Mutating a minibinder against an actinomycete polyketide cyclase

The starting design is an 82-residue minibinder that lays two helices against its target, an Actinomycetes protein of the polyketide cyclase / dehydrase and lipid transport family. All structures and effects here are computed, with outcomes drawn from comparisons of predicted interfaces rather than from measurements.

Target sequence: MAHVDVSQEIGANQEDTWKVFSDLNSFEKWLTIHDKWYGEPPTDLTVGSTFTEQATIMGMSNKIDWVVEEFNAPSNMKISGKGLAGAQITFDLSVDPVSDTTSTASIVADFTGQMVVGAIGAAIERASDKECKASLEKLNELVS

Starting design: DEKEEEKKEKKYLIKYLKLFYKYLKKLLKKKDGKFNEKIKRRIKDIKEVIKEVKEYTKDDDDPEIKELFKKLDEILAKLENQ

In silico complex, binder last:
């Protein structure tokens, strides 16, 4: 099992941050693991929306079929999918209000499955922590 | 049961090391010698993972894992000399 929980203050309010954070077409600008979408990603998201991403974690490319499990604008979106070797992946993207000009963006990621053990599990956790932190820094640069 | 879990961990570790080797070997066959920033980053990320995995398994004497680390070090060195 691997778990990541990272947060960063964003120089934009909750609503403005959320518009970018939840826009799948913006992922290429801030999400460091994002390579591309297969086809056009949906722009009107609800629980049950699906989209397919190519993402790179630990230098390895993954094709992930995502499903939206939670969608609570402007607060959070939770998505789930399967990665390489059938590992179950969840990402919960959330934004908390702080002020009229600031907010806190958070990424909580969970990786589970038979292969998420030992040295590989530890590497997944450390690599994903680094990628999520770098991504939130880029999100802040993008929206601030 | 503990031995069964250790066998699973080694199985998946070996699988990932072989995937890294296969990818790096494809890069070495690319004769133009120029890698874009995305490929350079993937190589760097793979090197970091190998370093972490070596530390995690430093007390493991499995000859297949040791041989894979040797092969990975050699191919990474060749890629750095391009």
């Amino acid at each position: 099992m691997a778990h990541v929980d990272v947060s960063q203050e964003i120089g934009a309010n909750q609503e403005d941050t959320w518009k970018v954070f939840s826009d799948l077409n913006s992922f290429e600008k801030w999400l460091t693991i994002h390579d591309k979408w297969y086809g056009e990603p949906p722009t009107d998201l609800t629980v049950g929306s699906t989209f397919t991403e190519q993402a790179t974690i630990m230098g390895m490319s993954n094709k992930i079929d995502w499903v939206v499990e939670e969608f609570n604008a402007p607060s959070n979106m939770k998505i789930s999918g399967k990665g390489l070797a059938g590992a179950q992946i969840t990402f919960d993207l959330s934004v908390d209000p702080v002020s009229d000009t600031t907010s806190t963006a958070s990424i909580v990621a969970d990786f589970t499955g038979q292969m998420v053990v030992g040295a590989i599990g530890a590497a997944i956790e450390r690599a994903s922590d680094k990628e999520c932190k770098a991504s939130l820094e880029k999100l802040n640069e993008l929206v601030s | 049961d503990e031995k069964e879990e250790e066998k699973k961990e080694k199985k998946y570790l070996i699988k990932y090391l072989k995937l890294f080797y296969k990818y790096l070997k494809k890069l070495l066959k690319k004769k133009d010698g120029k890698f874009n920033e995305k490929i350079k980053r993937r190589i760097k990320d793979i090197k970091e993972v190998i370093k972490e995995v070596k530390e995690y398994t430093k007390d493991d004497d499995d000859p297949e894992i040791k041989e894979l680390f040797k092969k990975l070090d050699e191919i990474l060195a060749k890629l750095e000399n391009q």

Binder helix 1 rests on a largely nonpolar patch that includes target Met58, Met60, Leu84, Met115 and Ile120. Helix 2 runs from target Asp35, past Met58, to the target helix bearing Ala119, Arg126, Lys130 and Glu131. Each mutant is built on the running best, initially the starting design, and compared with it.

Mutant 1. Q: Binder Glu48, in helix 2, forms a salt bridge with target Lys130. Say whether Glu48Lys raises predicted binding. A: It doesn't; it lowers it sharply, and the mutant cannot be placed reliably on the target. A positive charge facing target Lys130 probably turns attraction into repulsion. The starting design stays.

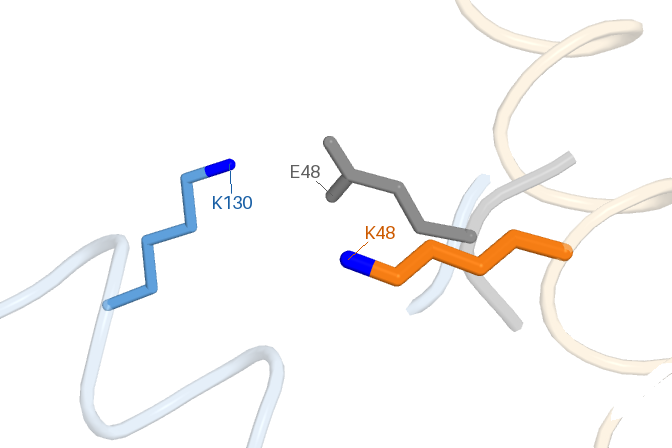
Glu48Lys beside target Lys130, with the old side chain gray, the new one orange and target residues blue. Here and below, any dashes link polar atoms that lie close in one sampled model; some don't hold up in repeat predictions, and the text doesn't count them.

Mutant 2. Q: Binder Tyr12, in helix 1, lies against target Gln114 and Met115. Does Tyr12Leu weaken or strengthen predicted binding? A: It weakens it greatly, leaving the binding pose uncertain. Leucine is shorter and branched, and may fail to reach across this target loop. Tyr12 is kept.

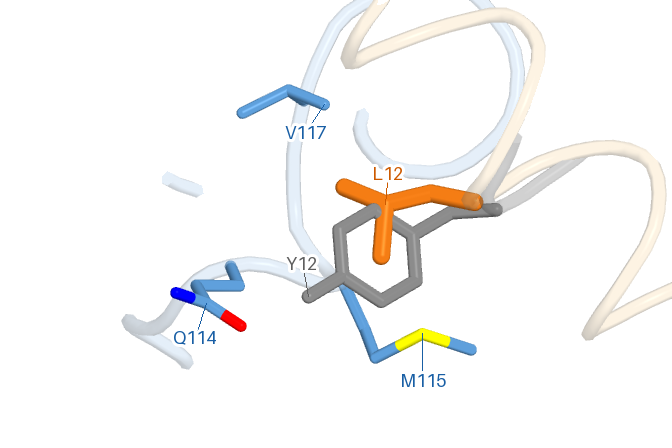
Tyr12Leu with target Gln114, Met115 and Val117.

Mutant 3. Q: Binder Arg41, in helix 2, pairs with target Glu131. Is the Arg41Leu mutant expected to bind better or worse than the running best? A: Far worse, with no dependable pose. Leucine cannot form the salt bridge and offers a greasy surface to an acidic group, which likely explains the drop. Arg41 is kept.

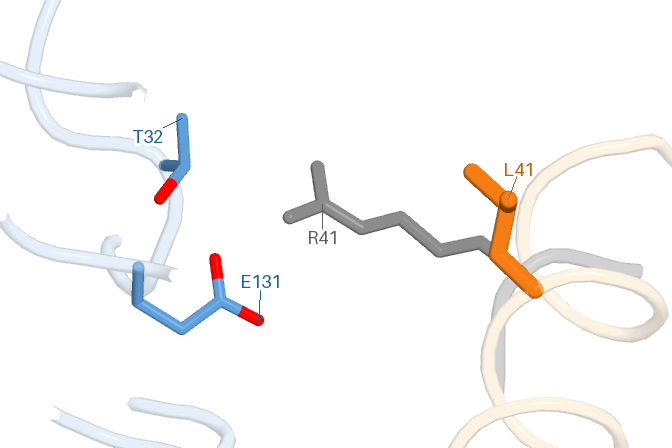
Arg41Leu with target Thr32 and Glu131.

Mutant 4. Q: In helix 2, binder Lys38 forms a salt bridge with target Asp35, as Glu48 does with target Lys130. Is the Lys38Arg and Glu48Gln mutant predicted to hold on as well as before? A: Yes, about as well. Arg38 only grazes target Asp35 and Gln54, and Gln48 just brushes target Arg126. Both salt bridges seem dispensable, although the mutations are not tested separately. The trouble with Lys48 may therefore be mainly its positive charge. Neither mutation is adopted.

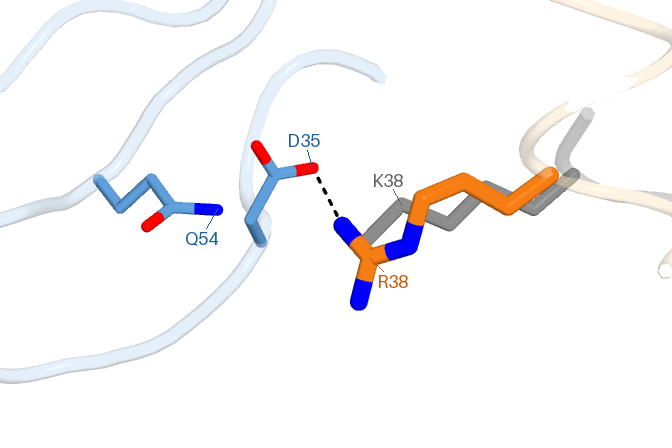
Lys38Arg with target Asp35 and Gln54.

Mutant 5. Q: Binder Arg42, in helix 2, pairs with target Asp35, hydrogen-bonds to target Thr56, and leans on that threonine and target Gly59. Say whether Arg42Val raises predicted binding. A: It doesn't; binding falls steeply and the pose becomes unreliable. Valine probably lacks the length and charge to replace these contacts, and it is also a poorer helix former. Arg42 is kept.

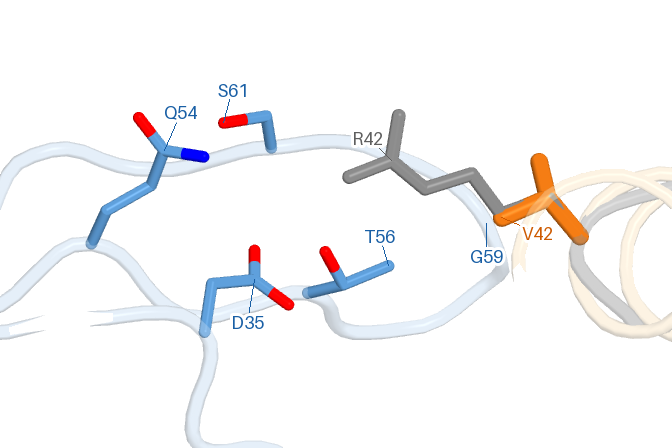
Arg42Val, laid onto the earlier design's pose, with target Asp35, Thr56 and Gly59.

Mutant 6. Q: Binder Ile46, in helix 2, only skims target Met58 and Gly59. Does Ile46Met weaken or strengthen predicted binding? A: It strengthens it. Met46 settles against target Gly59 and Met60. In binder helix 1, Lys15 now meets target Met115, Leu19 meets target Leu84 and Tyr23 meets target Met60, while Glu9 leaves target Gly118. The longer, unbranched side chain may let both helices seat more closely. This becomes the running best.

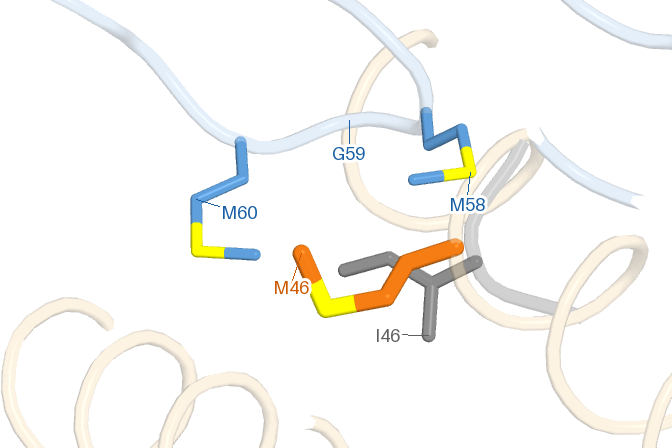
Ile46Met with target Met58, Gly59 and Met60.

Mutant 7. Q: Binder Val53, in helix 2, rests on target Ala119. Should the Val53Leu mutant bind better or worse than the running best? A: Neither; predicted binding is about the same. Leu53 keeps that contact and also reaches target Ile120. The spot seems to accept either nonpolar side chain without rewarding extra size. Val53 stays.

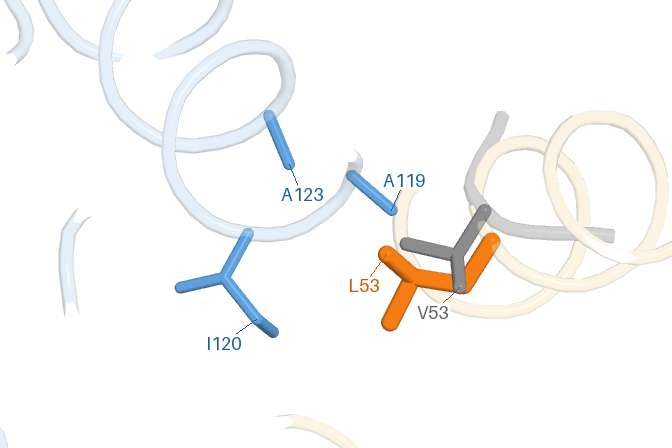
Val53Leu with target Ala119, Ile120 and Ala123.

Mutant 8. Q: Binder Met46 sits against target Gly59 and Met60. Is the Met46Ser mutant predicted to hold on as well as before? A: Yes, about as well. Ser46 hydrogen-bonds to the target Gly59 backbone. Binder Tyr16 bonds to the target Met58 backbone, and binder Leu19 and Phe20 reach target Met60 and Gly59 respectively. However, binder Leu13 loses target Ile120, and binder Arg42 loses target Thr56. A small side chain apparently permits a different fit whose gains and losses cancel. Met46 stays.

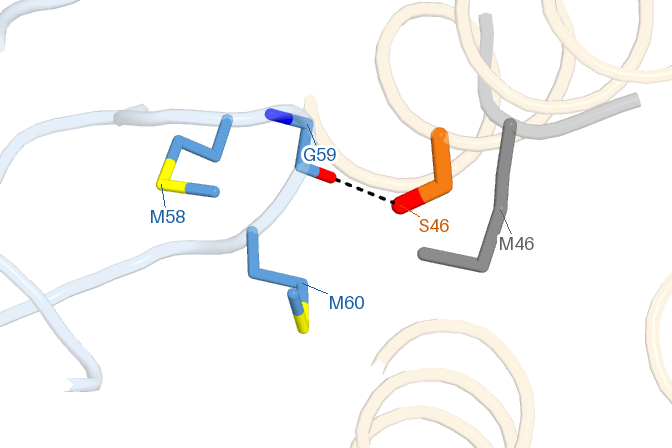
Met46Ser with target Met58, Gly59 and Met60.

Mutant 9. Q: In the running best, binder Glu52 of helix 2 touches target Ala123 and forms a salt bridge with target Arg126. Say whether Glu52Gln raises predicted binding. A: It doesn't; binding is flat. Gln52 still lies along target Arg126 but gives up the charge pair and the alanine contact. The salt bridge may add little, as is common where water competes for charged groups. Glu52 stays.

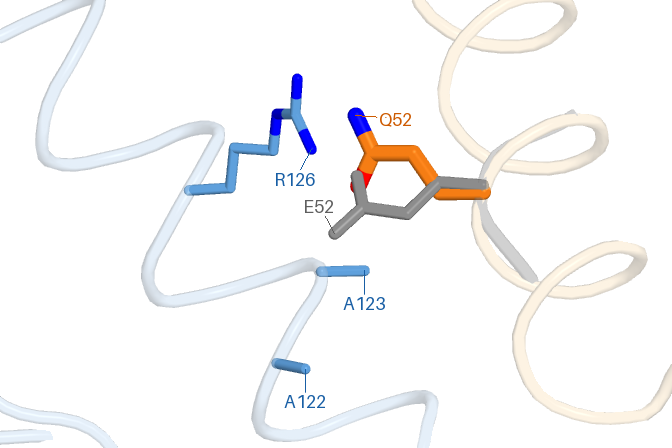
Glu52Gln with target Ala122, Ala123 and Arg126.

Mutant 10. Q: Binder Leu17, in helix 1, has no consistent contact with the target. Does Leu17Gln weaken or strengthen predicted binding? A: It weakens it greatly, and no trustworthy pose emerges. Interface contacts don't explain this. Leu17 may support the binder's own core, where a polar amide could unsettle the helices. Leu17 is kept.

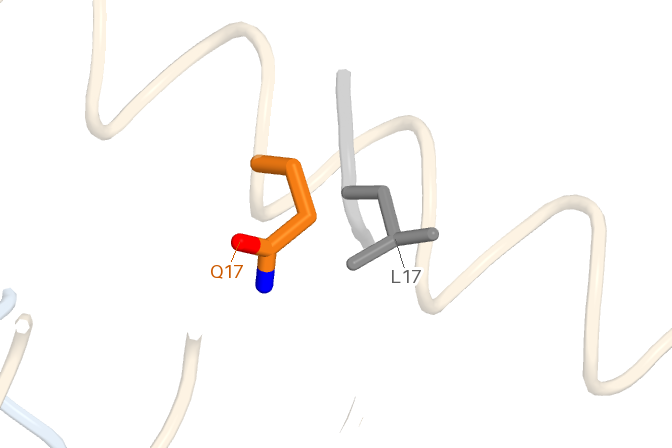
Leu17Gln, with no target residue near enough to be drawn.

Mutant 11. Q: In the running best, binder Tyr12 covers target Gln114 and Met115 and hydrogen-bonds to the glutamine. Is the Tyr12Arg mutant expected to bind better or worse? A: Much worse. Arg12 touches both residues but lacks the hydrogen bond. Reach alone seems insufficient, and a charged group may be poorly suited to lying beside target Met115. Tyr12 is kept.

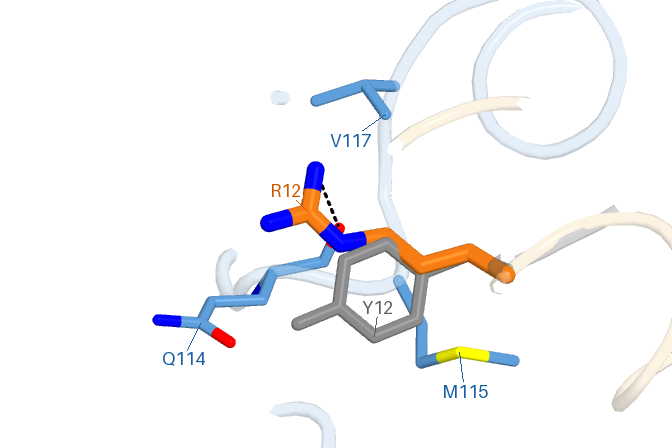
Tyr12Arg with target Gln114, Met115 and Val117.

Mutant 12. Q: Binder Leu27, in helix 1, makes no lasting contact with the target. Is the Leu27Tyr mutant predicted to hold on as well as before? A: Yes, and even better. Tyr27 hydrogen-bonds to the target Gly59 backbone, and binder Tyr23 gains a bond to the target Ser61 backbone. Tyrosine's length and hydroxyl probably let it engage a loop that leucine cannot. This becomes the running best.

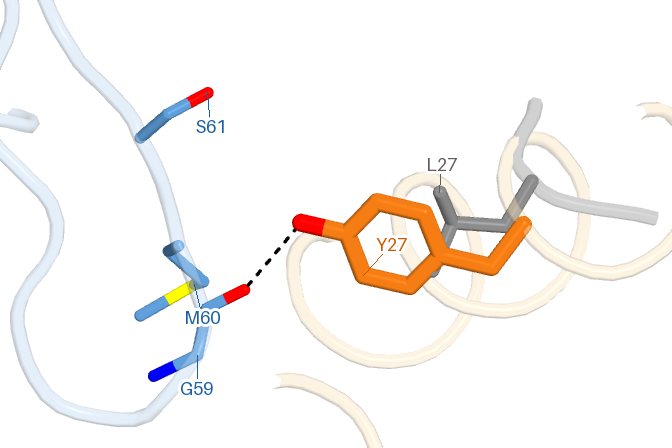
Leu27Tyr with target Gly59, Met60 and Ser61.

Mutant 13. Q: Binder Asp45, in helix 2, sits near target Glu131, another negative charge. Say whether Asp45Arg raises predicted binding. A: It doesn't; it lowers it. Arg45 does form a salt bridge with target Glu131 and a hydrogen bond to the target Thr32 backbone, while binder Tyr16 gains target Met58 and binder Lys38 rests against target Asp35. But binder Met46 loses target Met60, and binder Glu52 loses target Ala123. The bulky arginine may shift helix 2 at a cost greater than the new pair repays. Asp45 is kept.

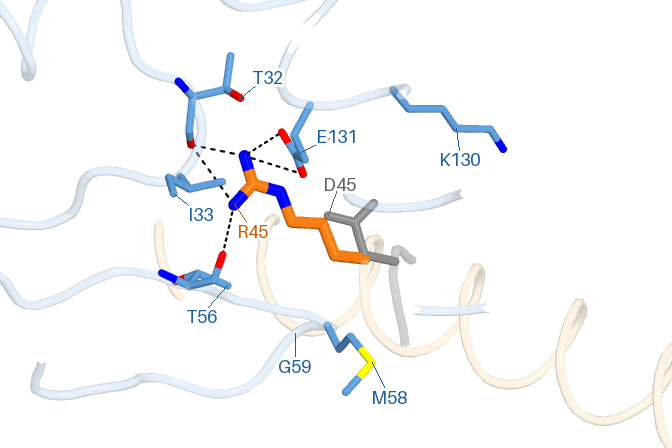
Asp45Arg with target Thr32, Met58, Lys130 and Glu131.

Mutant 14. Q: Binder Tyr12 lies over target Gln114 and Met115, with a hydrogen bond to the former. Does Tyr12Met weaken or strengthen predicted binding? A: Neither; it's steady. Met12 touches both residues without the hydrogen bond, so that bond appears optional. Taken with leucine and arginine, this suggests the position needs a side chain that is both long and uncharged. Tyr12 stays.

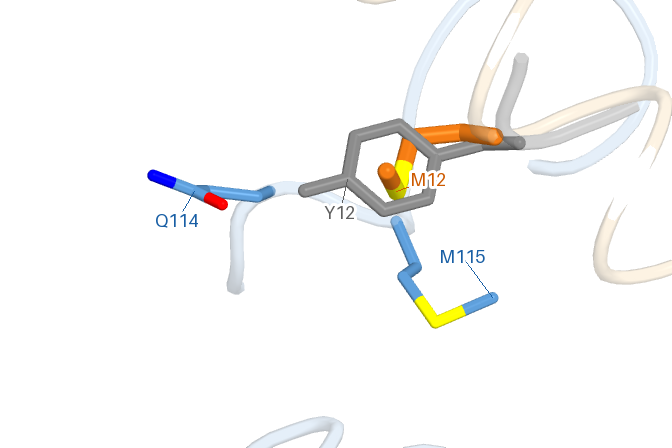
Tyr12Met with target Gln114 and Met115.

Mutant 15. Q: Binder Met46 contacts target Gly59 and Met60. Should the Met46Gln mutant bind better or worse than the running best? A: Worse; predicted binding drops. Gln46 keeps both contacts and hydrogen-bonds to the target Gly59 backbone, and binder Tyr16 gains target Met58. However, binder Tyr27 loses its own bond to that glycine. The amide may compete with Tyr27, which was absent when serine was tolerated here. Met46 is kept.

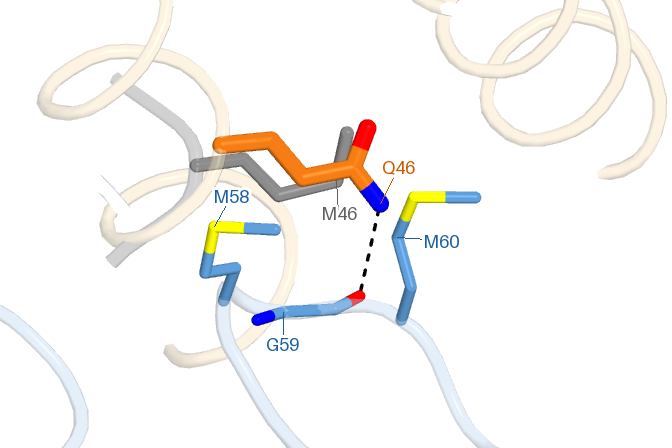
Met46Gln with target Met58, Gly59 and Met60.

Mutant 16. Q: In helix 1, binder Tyr16 rests on target Met115 and Ile120, and binder Phe20 on target Met60. Is the Tyr16Phe and Phe20Met mutant predicted to hold on as well as before? A: Yes, and better still. Phe16 keeps its contacts and adds target Met58 and Met60, while Met20 stays on target Met60. Binder Asp45 gains target Met58, and binder Leu13 loses target Ile120. A ring without a hydroxyl and a more flexible neighbor may fit this greasy patch more snugly, though neither mutation can be credited alone. Both are carried forward.

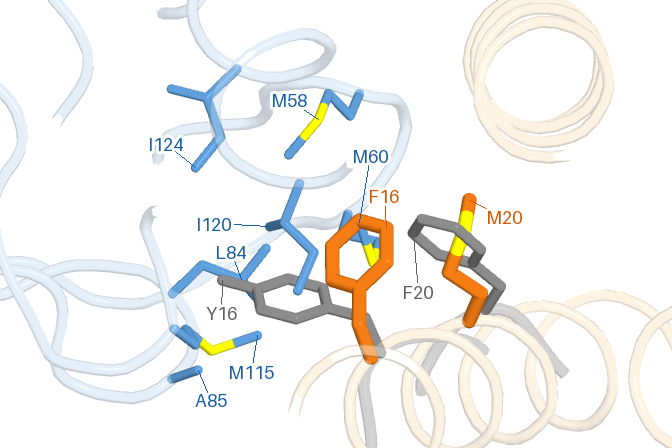
Tyr16Phe and Phe20Met with target Met58, Met60, Leu84, Met115 and Ile120.

The best design overall combines Tyr16Phe, Phe20Met, Leu27Tyr and Ile46Met. It is predicted to bind far better than the starting design, with a confidently modelled interface.

Final design: DEKEEEKKEKKYLIKFLKLMYKYLKKYLKKKDGKFNEKIKRRIKDMKEVIKEVKEYTKDDDDPEIKELFKKLDEILAKLENQ

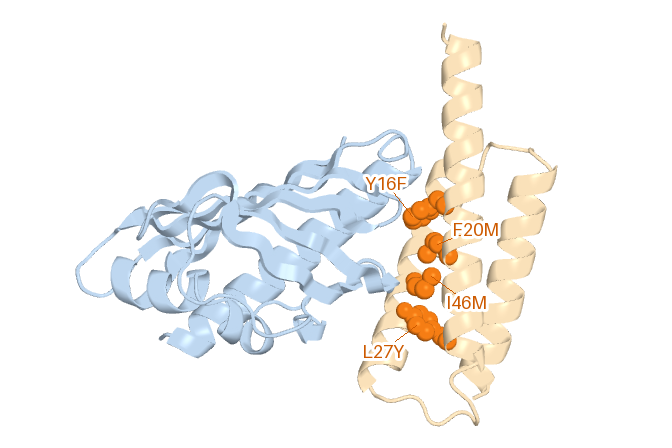
The whole final complex, with the target pale blue, the binder pale orange and side chains that differ from the start as orange spheres.

What does this target want from a binder? The predictions favor nonpolar cover for target Met58, Met60, Leu84, Met115 and Ile120, supplied by binder Phe16, Leu19, Met20, Met46 and Val49. They favor tyrosines at binder positions 23 and 27, bonding to the backbone of target Ser61 and Gly59, and a long, uncharged tyrosine or methionine at position 12. Binder Arg41 and Arg42 appear to anchor helix 2 at target Glu131 and Asp35.

Elsewhere the predictions allow more freedom: binder position 52 accepts glutamine, position 53 accepts leucine, and Arg38 with Gln48 is tolerated. They disfavor leucine or arginine at binder position 12, aliphatic replacements at 41 and 42, positive charge at 45 or 48, and glutamine at 46 alongside Tyr27. They also favor keeping binder Leu17, even though it lies away from the target.